# Side-chain requirements of a minibinder against a DUF1569 protein

A histidine, set in a helix among other histidines and phenylalanines, is the most distinctive residue of this site on a DUF1569 domain-containing protein from Planctomycetota. All structures and binding effects described here are computed predictions, not measurements.

Target sequence: MDRRDLLFRNLDDAVADCKMLSESGYVRNGNWSLGQICLHMRLTIDANMDGYPLWMSVGLPLRPVLRKFLLPRLLRGDSPTGLKTAGIFVPPADANDLTEIEAFAKCVDRFHSHSGRLYPHPGFGRLPKDEFEQFHAAHTSHHLSFLAPRTEDDSSN

Starting minibinder, 63 residues: NLEDALRDLRRAYRRARREFRRRLRDGMSFPDALLEFAIALYNAMEAIASGEDVDEVDDDSWI

Backbone model:
């Protein structure tokens, strides 16, 4: 149950945390490596710019409930357990940390430069770009909270 | 196929409804119970639409 208390308000801070963890090394308290987390974030942020598969619209009737009750919790760092990751967003176990950190950083740059329409989120629908950035930053905080920077005591792993 | 998908959705709805009623009975607030119900249905609908296992849940993941 040892998770970092994280809530990034922007994606630049999320990328900076990934670089810090890579430099210090880290301990995994969850199921995903740093590379897997970065890949997962890239896949979900890219979909926000490029589009979601049509079948993900099946949750449309639930969007008002999720937007009203779930989204505010996620934005304040109060993520419930039991949220399922769609299979197309599940990162393979062999994702390389350094490669995926670079790709995530490039993805964030693309998101910041993106001038087109962002696609409606499958669970929350349409959000302004600044609210989507806050959401993606909170989403990254959730996953990175399972990684702890390595200390001298962690050498016993 | 559609028949299997409808059966799976009906099963998931009944399970989610039972848990919703139980949570209210155990003192959970209506907004919190409604959210848990919506999450359960969302997970089930997504799994059925994608062909994944309806009961599979990963505690440290979300979209």
């Amino acid at each position: 149950m040892d998770r970092r208390d994280l809530l990034f308000r922007n994606l630049d801070d999320a990328v900076a945390d990934c670089k810090m963890l890579s430099e210090s090394g880290y301990v995994r308290n969850g199921n995903w490596s740093l590379g897997q987390i970065c890949l997962h974030m890239r896949l979900t942020i890219d979909a926000n710019m490029d589009g979601y598969p049509l079948w993900m619209s099946v949750g449309l009737p639930l969007r008002p409930v999720l937007r009203k009750f779930l989204l505010p919790r996620l934005l304040r760092g109060d993520s419930p357990t039991g949220l399922k990751t769609a299979g197309i967003f599940v990162p393979p176990a062999d994702a390389n940390d350094l490669t995926e950190i670079e790709a995530f950083a490039k993805c964030v740059d693309r998101f910041h430069s993106h001038s087109g329409r962002l696609y409606p989120h499958p669970g929350f629908g349409r959000l302004p770009k600044d609210e989507f950035e806050q959401f993606h930053a909170a989403h990254t905080s959730h996953h990175l909270s399972f990684l702890a920077p390595r200390t001298e005591d962690d050498s016993s792993n | 196929n559609l028949e299997d998908a409808l059966r799976d959705l009906r099963r998931a709805y009944r399970r989610a409804r039972r848990e919703f009623r139980r949570r209210l009975r155990d003192g959970m607030s209506f907004p919190d119970a409604l959210l848990e119900f919506a999450i359960a249905l969302y997970n089930a609908m997504e799994a059925i639409a994608s062909g994944e296992d309806v009961d599979e849940v990963d505690d440290d993941s979300w979209i």

That histidine, target H142, meets the binder's C-terminal loop, while the binder's second helix lies along a largely hydrophobic surface that includes target W55, V65 and F69. Edits are always to the binder, and each trial is compared with the baseline, the best design so far.

## 1. P31L+L35I

P31L+L35I is likely a wash for binding, and the baseline stands. Both new side chains keep their predecessors' partners: target F69 for position 31, and F69 and L70 for position 35. This patch appears to accept similar aliphatic shapes.

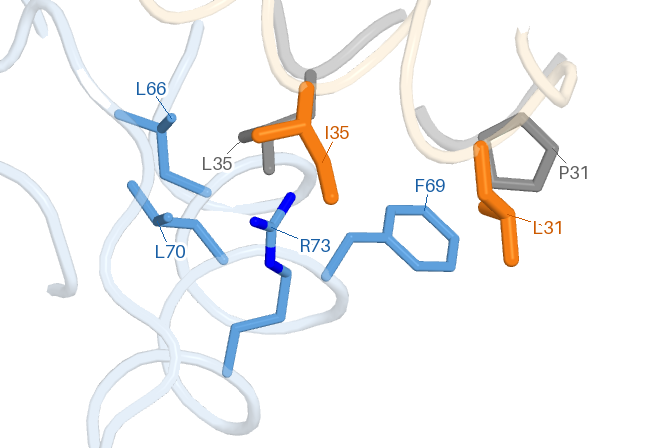
P31L+L35I, with old side chains in gray, new ones in orange, and target L66, F69, L70 and R73 in blue. Dashes in these pictures mark polar contacts in a single prediction; only those that persist from model to model count as bonds in the text.

## 2. L35F+L41M

Upon L35F+L41M, the complex is predicted to form far less readily. In the baseline, binder L35 rests against target F69 and L70, and binder L41 only grazes target L62. The variant cannot be placed reliably, so crowding by the new ring is only a possibility.

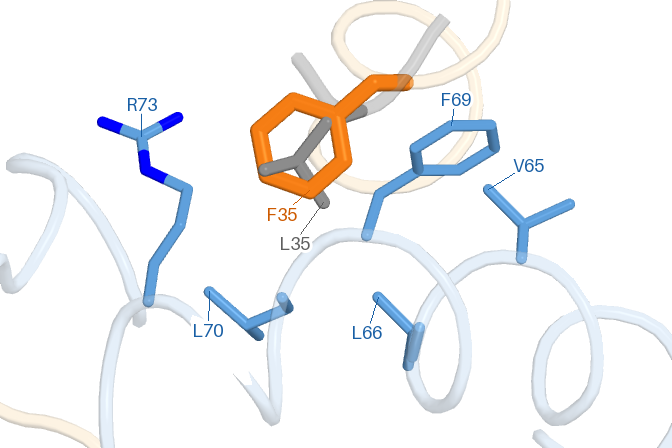
L35F beside target V65, L66, F69, L70 and R73.

## 3. L35Y+I39M

The L35Y+I39M variant is expected to bind far worse and is dropped. It puts another ring at position 35 and replaces binder I39, which touches target L83, with flexible methionine. Its geometry is uncertain, but the aromatic substitution shared with trial 2 is a natural suspect.

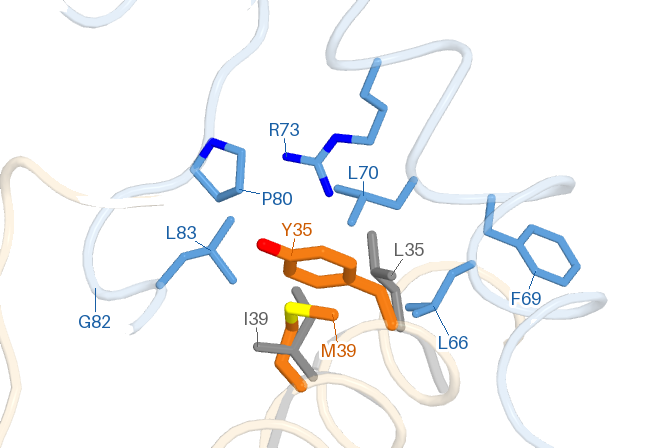
L35Y+I39M with target F69, L70, P80 and L83.

## 4. P31F+I63E

Under P31F+I63E, predicted binding is worse. Binder P31 normally meets target F69, while binder I63 lies against target H121 and hydrogen-bonds through its backbone to H139. Without a dependable model of the variant, neither the added bulk nor the added charge can be singled out.

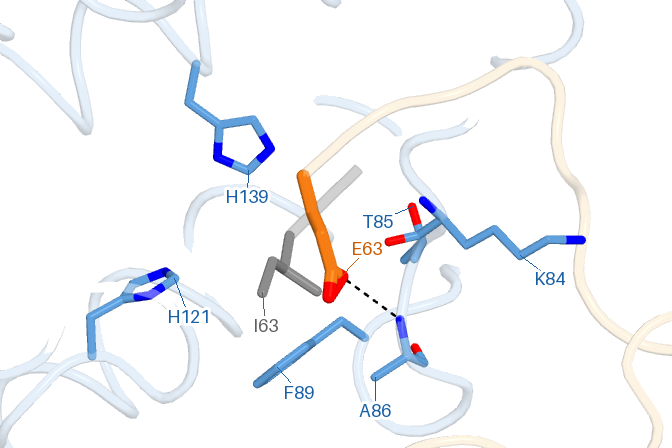
I63E near target K84, F89, H121 and H139.

## 5. L35R+D53G

L35R+D53G is likely a large setback for binding, and its arrangement on the target is unresolved. Arginine brings positive charge to a position facing hydrophobic target F69 and L70, near R73, which is plausibly unfavorable. Binder D53 hardly reaches target K84, although glycine could loosen the loop.

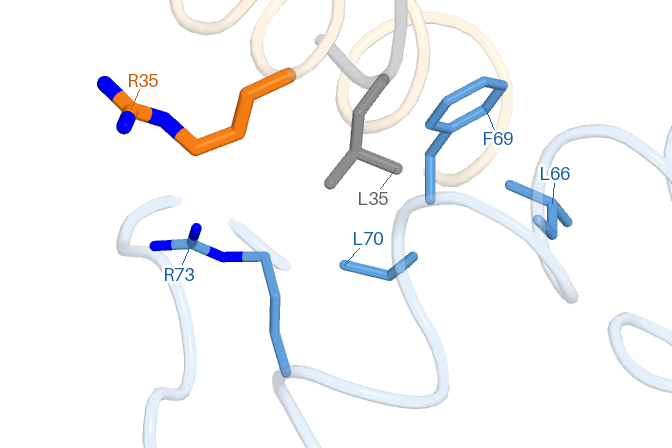
L35R beside target L66, F69, L70 and R73.

## 6. Y42A+A47S

Upon Y42A+A47S, the complex is expected to form less readily. Binder Y42 spans target G59, L62, L66, P122 and G123, whereas binder A47 merely brushes target K84. Alanine probably leaves the ring's space unfilled, though no reliable structure confirms this.

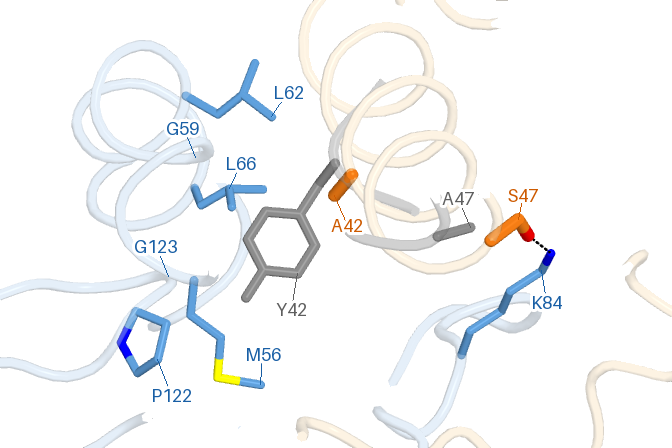
Y42A+A47S with target G59, L62, L66, K84, P122 and G123.

## 7. I39K+S61H

The I39K+S61H variant is set aside, with weaker predicted binding. Binder I39 and S61 contact target L83 and W32, respectively, and their replacements cannot be located with confidence. Either a charge beside leucine or a larger side chain beside tryptophan could be responsible.

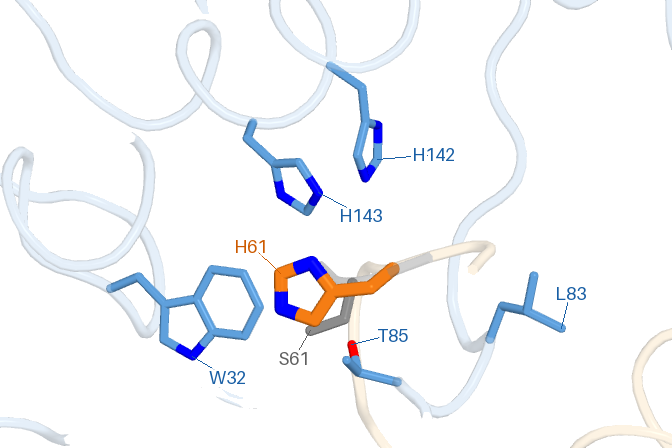
S61H near target W32, T85, H142 and H143.

## 8. E52F+D59Y

Under E52F+D59Y, computed binding is worse. Binder E52 forms a salt bridge with target K84 and a hydrogen bond to the G87 backbone, neither of which a phenyl ring can supply. Binder D59 only skims target T81 and G82, so position 52 seems the likelier cause, although the new contacts are unknown.

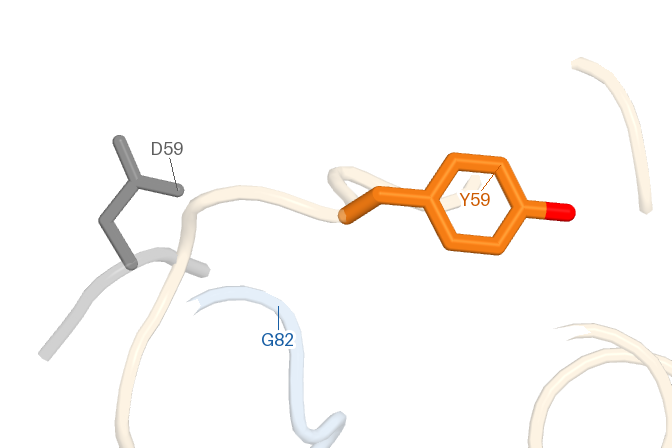
D59Y near target G82, with the variant laid onto the earlier design's pose.

## 9. E46D+E52R

E46D+E52R is likely a setback for binding. It shortens binder E46, which leans on target W55, and reverses the charge facing target K84. Repulsion is a reasonable inference, but the variant yields no trustworthy complex to inspect.

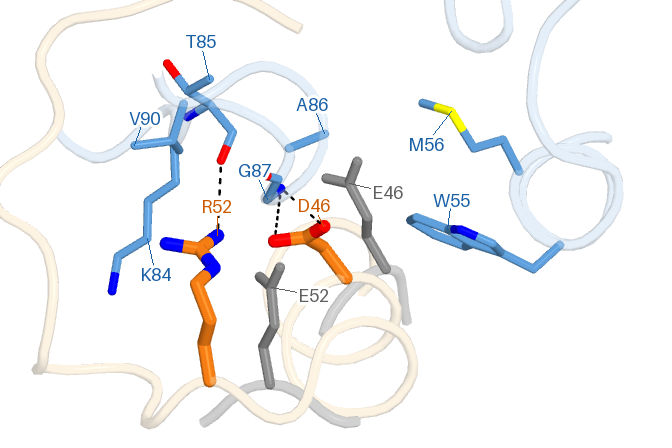
E46D+E52R with target W55, M56, K84 and G87.

## 10. L34V+Y42V

Upon L34V+Y42V, the modelled complex forms less readily and has no well-defined orientation. Valine shortens both binder L34, against target V65, and binder Y42, against target L62, L66 and P122. As in trial 6, a small residue seems a poor substitute for the tyrosine.

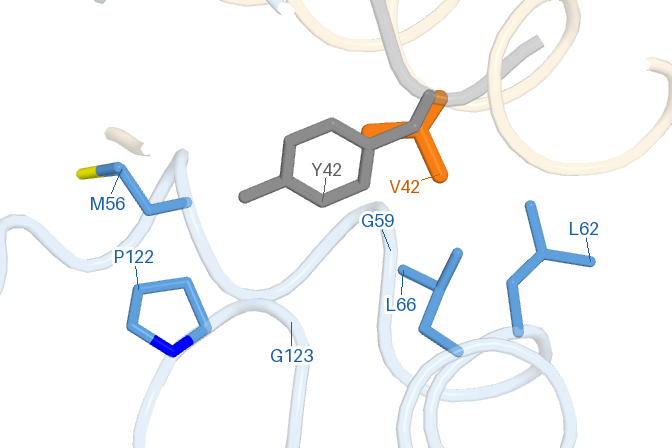
Y42V among target G59, L62, L66, P122 and G123.

## 11. P31E+S50G

The P31E+S50G variant is predicted to bind far better and becomes the baseline. Binder E31 still touches target F69, while G50 largely gives up serine's contact with target W55. Elsewhere, binder I39 gains target L70 and binder E46 gains target M56, although hydrogen bonds to target N31 and H139 disappear. The helix may settle more favorably, but these modest shifts do not clearly explain so large a gain, and neither edit is tested alone.

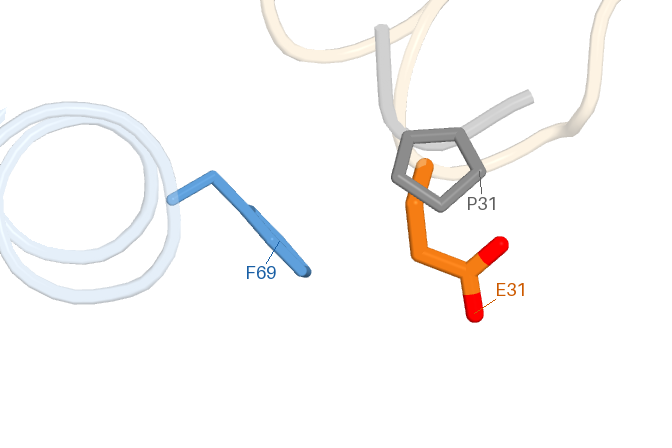
P31E beside target F69.

## 12. E46D+E52Q

Under E46D+E52Q, predicted binding is far worse, with no dependable placement. In the baseline, binder E46 meets target M56 and binder E52 pairs with target K84. Glutamine can hydrogen-bond but cannot form that salt bridge. Because E46D also appears in trial 9, its shorter reach is an equally possible cause.

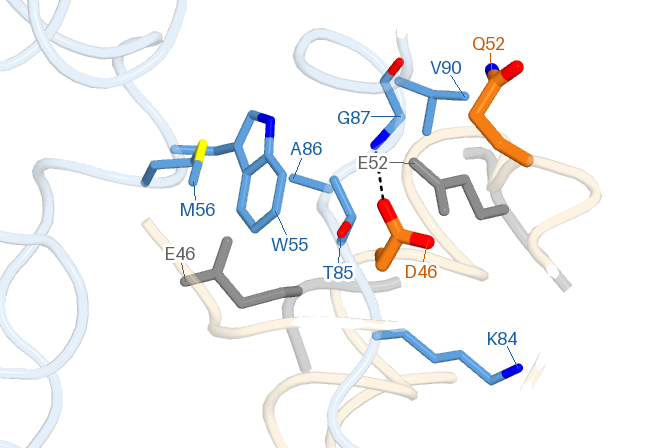
E46D+E52Q with target W55, M56, K84 and G87.

## 13. W62K+I63F

W62K+I63F is likely an improvement in binding, and both edits are carried forward. Beforehand, binder W62 fills a pocket lined by target L74, F135, A138, H139 and H142, and binder I63 makes only glancing contacts. Now F63 takes over that pocket and forms a main-chain hydrogen bond with target L83. Binder K62 lies along target G82 and L83, its backbone bonding to H142. The tail thus shifts register, apparently improving its backbone fit while keeping a ring in the pocket.

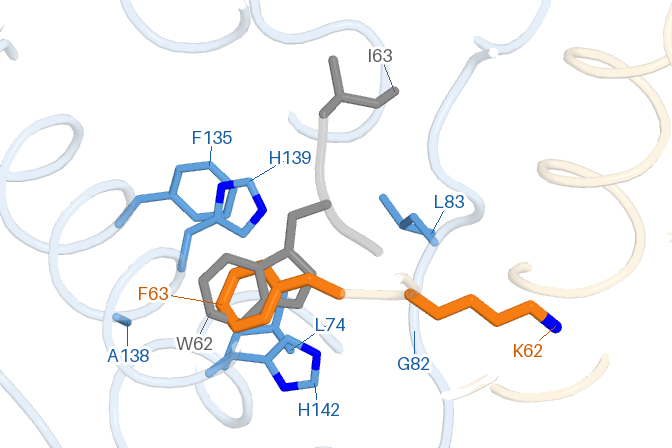
W62K+I63F with target L74, L83, F135, H139 and H142, the old binder laid onto the new pose.

## 14. D59E+S61Q

Upon D59E+S61Q, the complex is predicted to form more readily, giving a new baseline. Binder D59 has no stable partner, but E59 forms a salt bridge with target R3, rests on F146 and bonds through its backbone to H142. The extra methylene plausibly supplies the reach. Binder Q61 keeps serine's contact with target W32 and adds main-chain pairing with T85. The pair comes out ahead even though binder E52 loses its salt bridge to target K84.

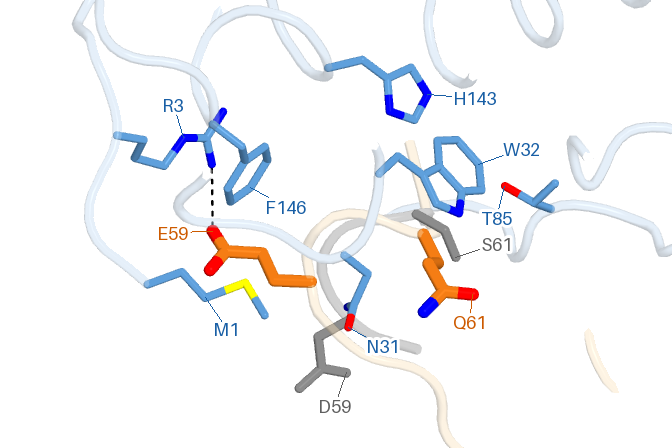
D59E+S61Q with target R3, W32, T85 and F146.

## 15. Y42F+K62W

The Y42F+K62W variant is discarded, its computed binding being far worse. Binder F42 retains most of tyrosine's packing but loses the hydrogen bond to the target G123 backbone. Binder W62 trades lysine's backbone bond to target H142 for a return to the pocket, where it may compete with binder F63. Either change could account for the loss.

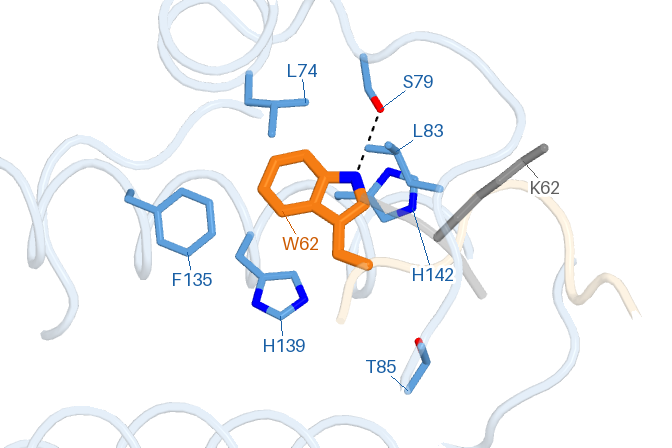
K62W among target L74, S79, F135, H139 and H142.

## 16. D32E+F63L

Under D32E+F63L, binding is expected to be far worse. Binder D32 forms a salt bridge with target R73, whereas E32 finds no lasting partner despite its identical charge. Binder L63 still touches target F135 and H139 and gains other contacts, but no longer packs against L74, A138 or H142. Both edits look conservative, yet each gives up a specific fit.

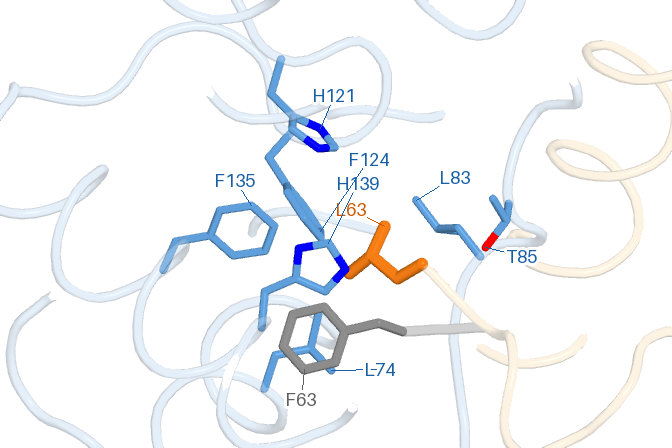
F63L among target L74, L83, F124, F135 and H139.

## 17. G50F+D55E

G50F+D55E is likely a large setback for binding. Binder G50 sits at the edge of target W55, and the backbone of binder D55 bonds to target K84. There may be no room for a ring at position 50, but the variant's structure is too uncertain to tell.

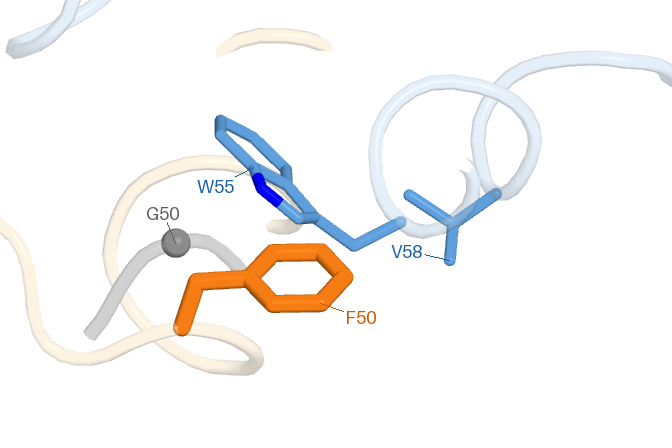
G50F beside target W55 and V58.

## 18. L34D+E59V

Upon L34D+E59V, the modelled complex forms far less readily, and the baseline is retained. Binder L34 lightly touches target V65, whereas D34 places a charge against target F69. Binder V59 loses glutamate's links to target R3, H142 and F146. Binder Q61 picks up target F146, apparently without compensating for these changes.

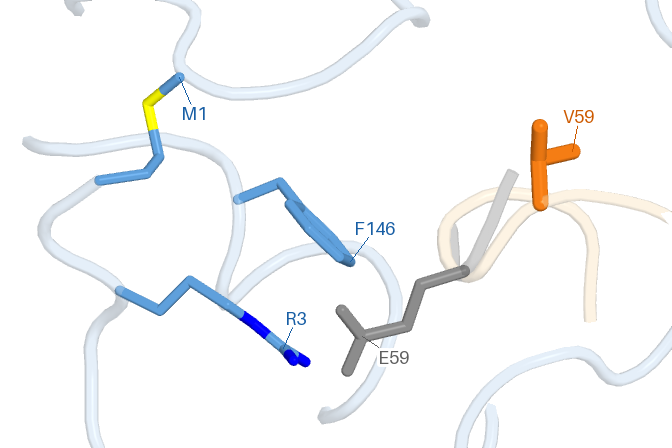
E59V with target M1, R3 and F146.

## The resulting design and the target's preferences

The best design overall comes from trial 14. It carries P31E+S50G+D59E+S61Q+W62K+I63F, has a confidently modelled interface, and is predicted to bind far better than the start.

Final sequence: NLEDALRDLRRAYRRARREFRRRLRDGMSFEDALLEFAIALYNAMEAIAGGEDVDEVDEDQKF

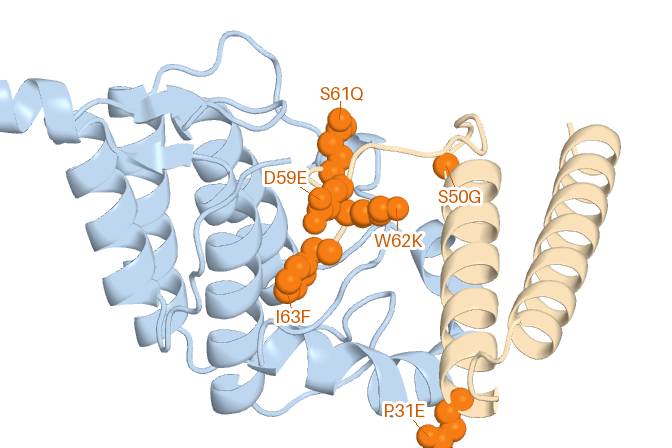
The whole final complex, with the target in pale blue, the binder in pale orange, and side chains that differ from the start as orange spheres.

Because the edits come in pairs, preferences at single positions are inferences. Along the binder's helix, the predictions favor aliphatic residues at 35 and 39 against target F69, L70 and L83, tyrosine at 42 for packing and a hydrogen bond to target G123, and aspartate at 32 opposite target R73. They also favor binder E31 together with G50, and keeping the glutamates at 46 and 52.

In the binder's tail, they favor glutamate at 59 reaching target R3, glutamine at 61 beside target W32, and lysine at 62 followed by phenylalanine at 63, whose ring fills the pocket at target H142. They argue against rings or positive charge at binder position 35, charge at 34 or 39, small residues at 42, bulk at 50, and a second aromatic residue competing for that pocket.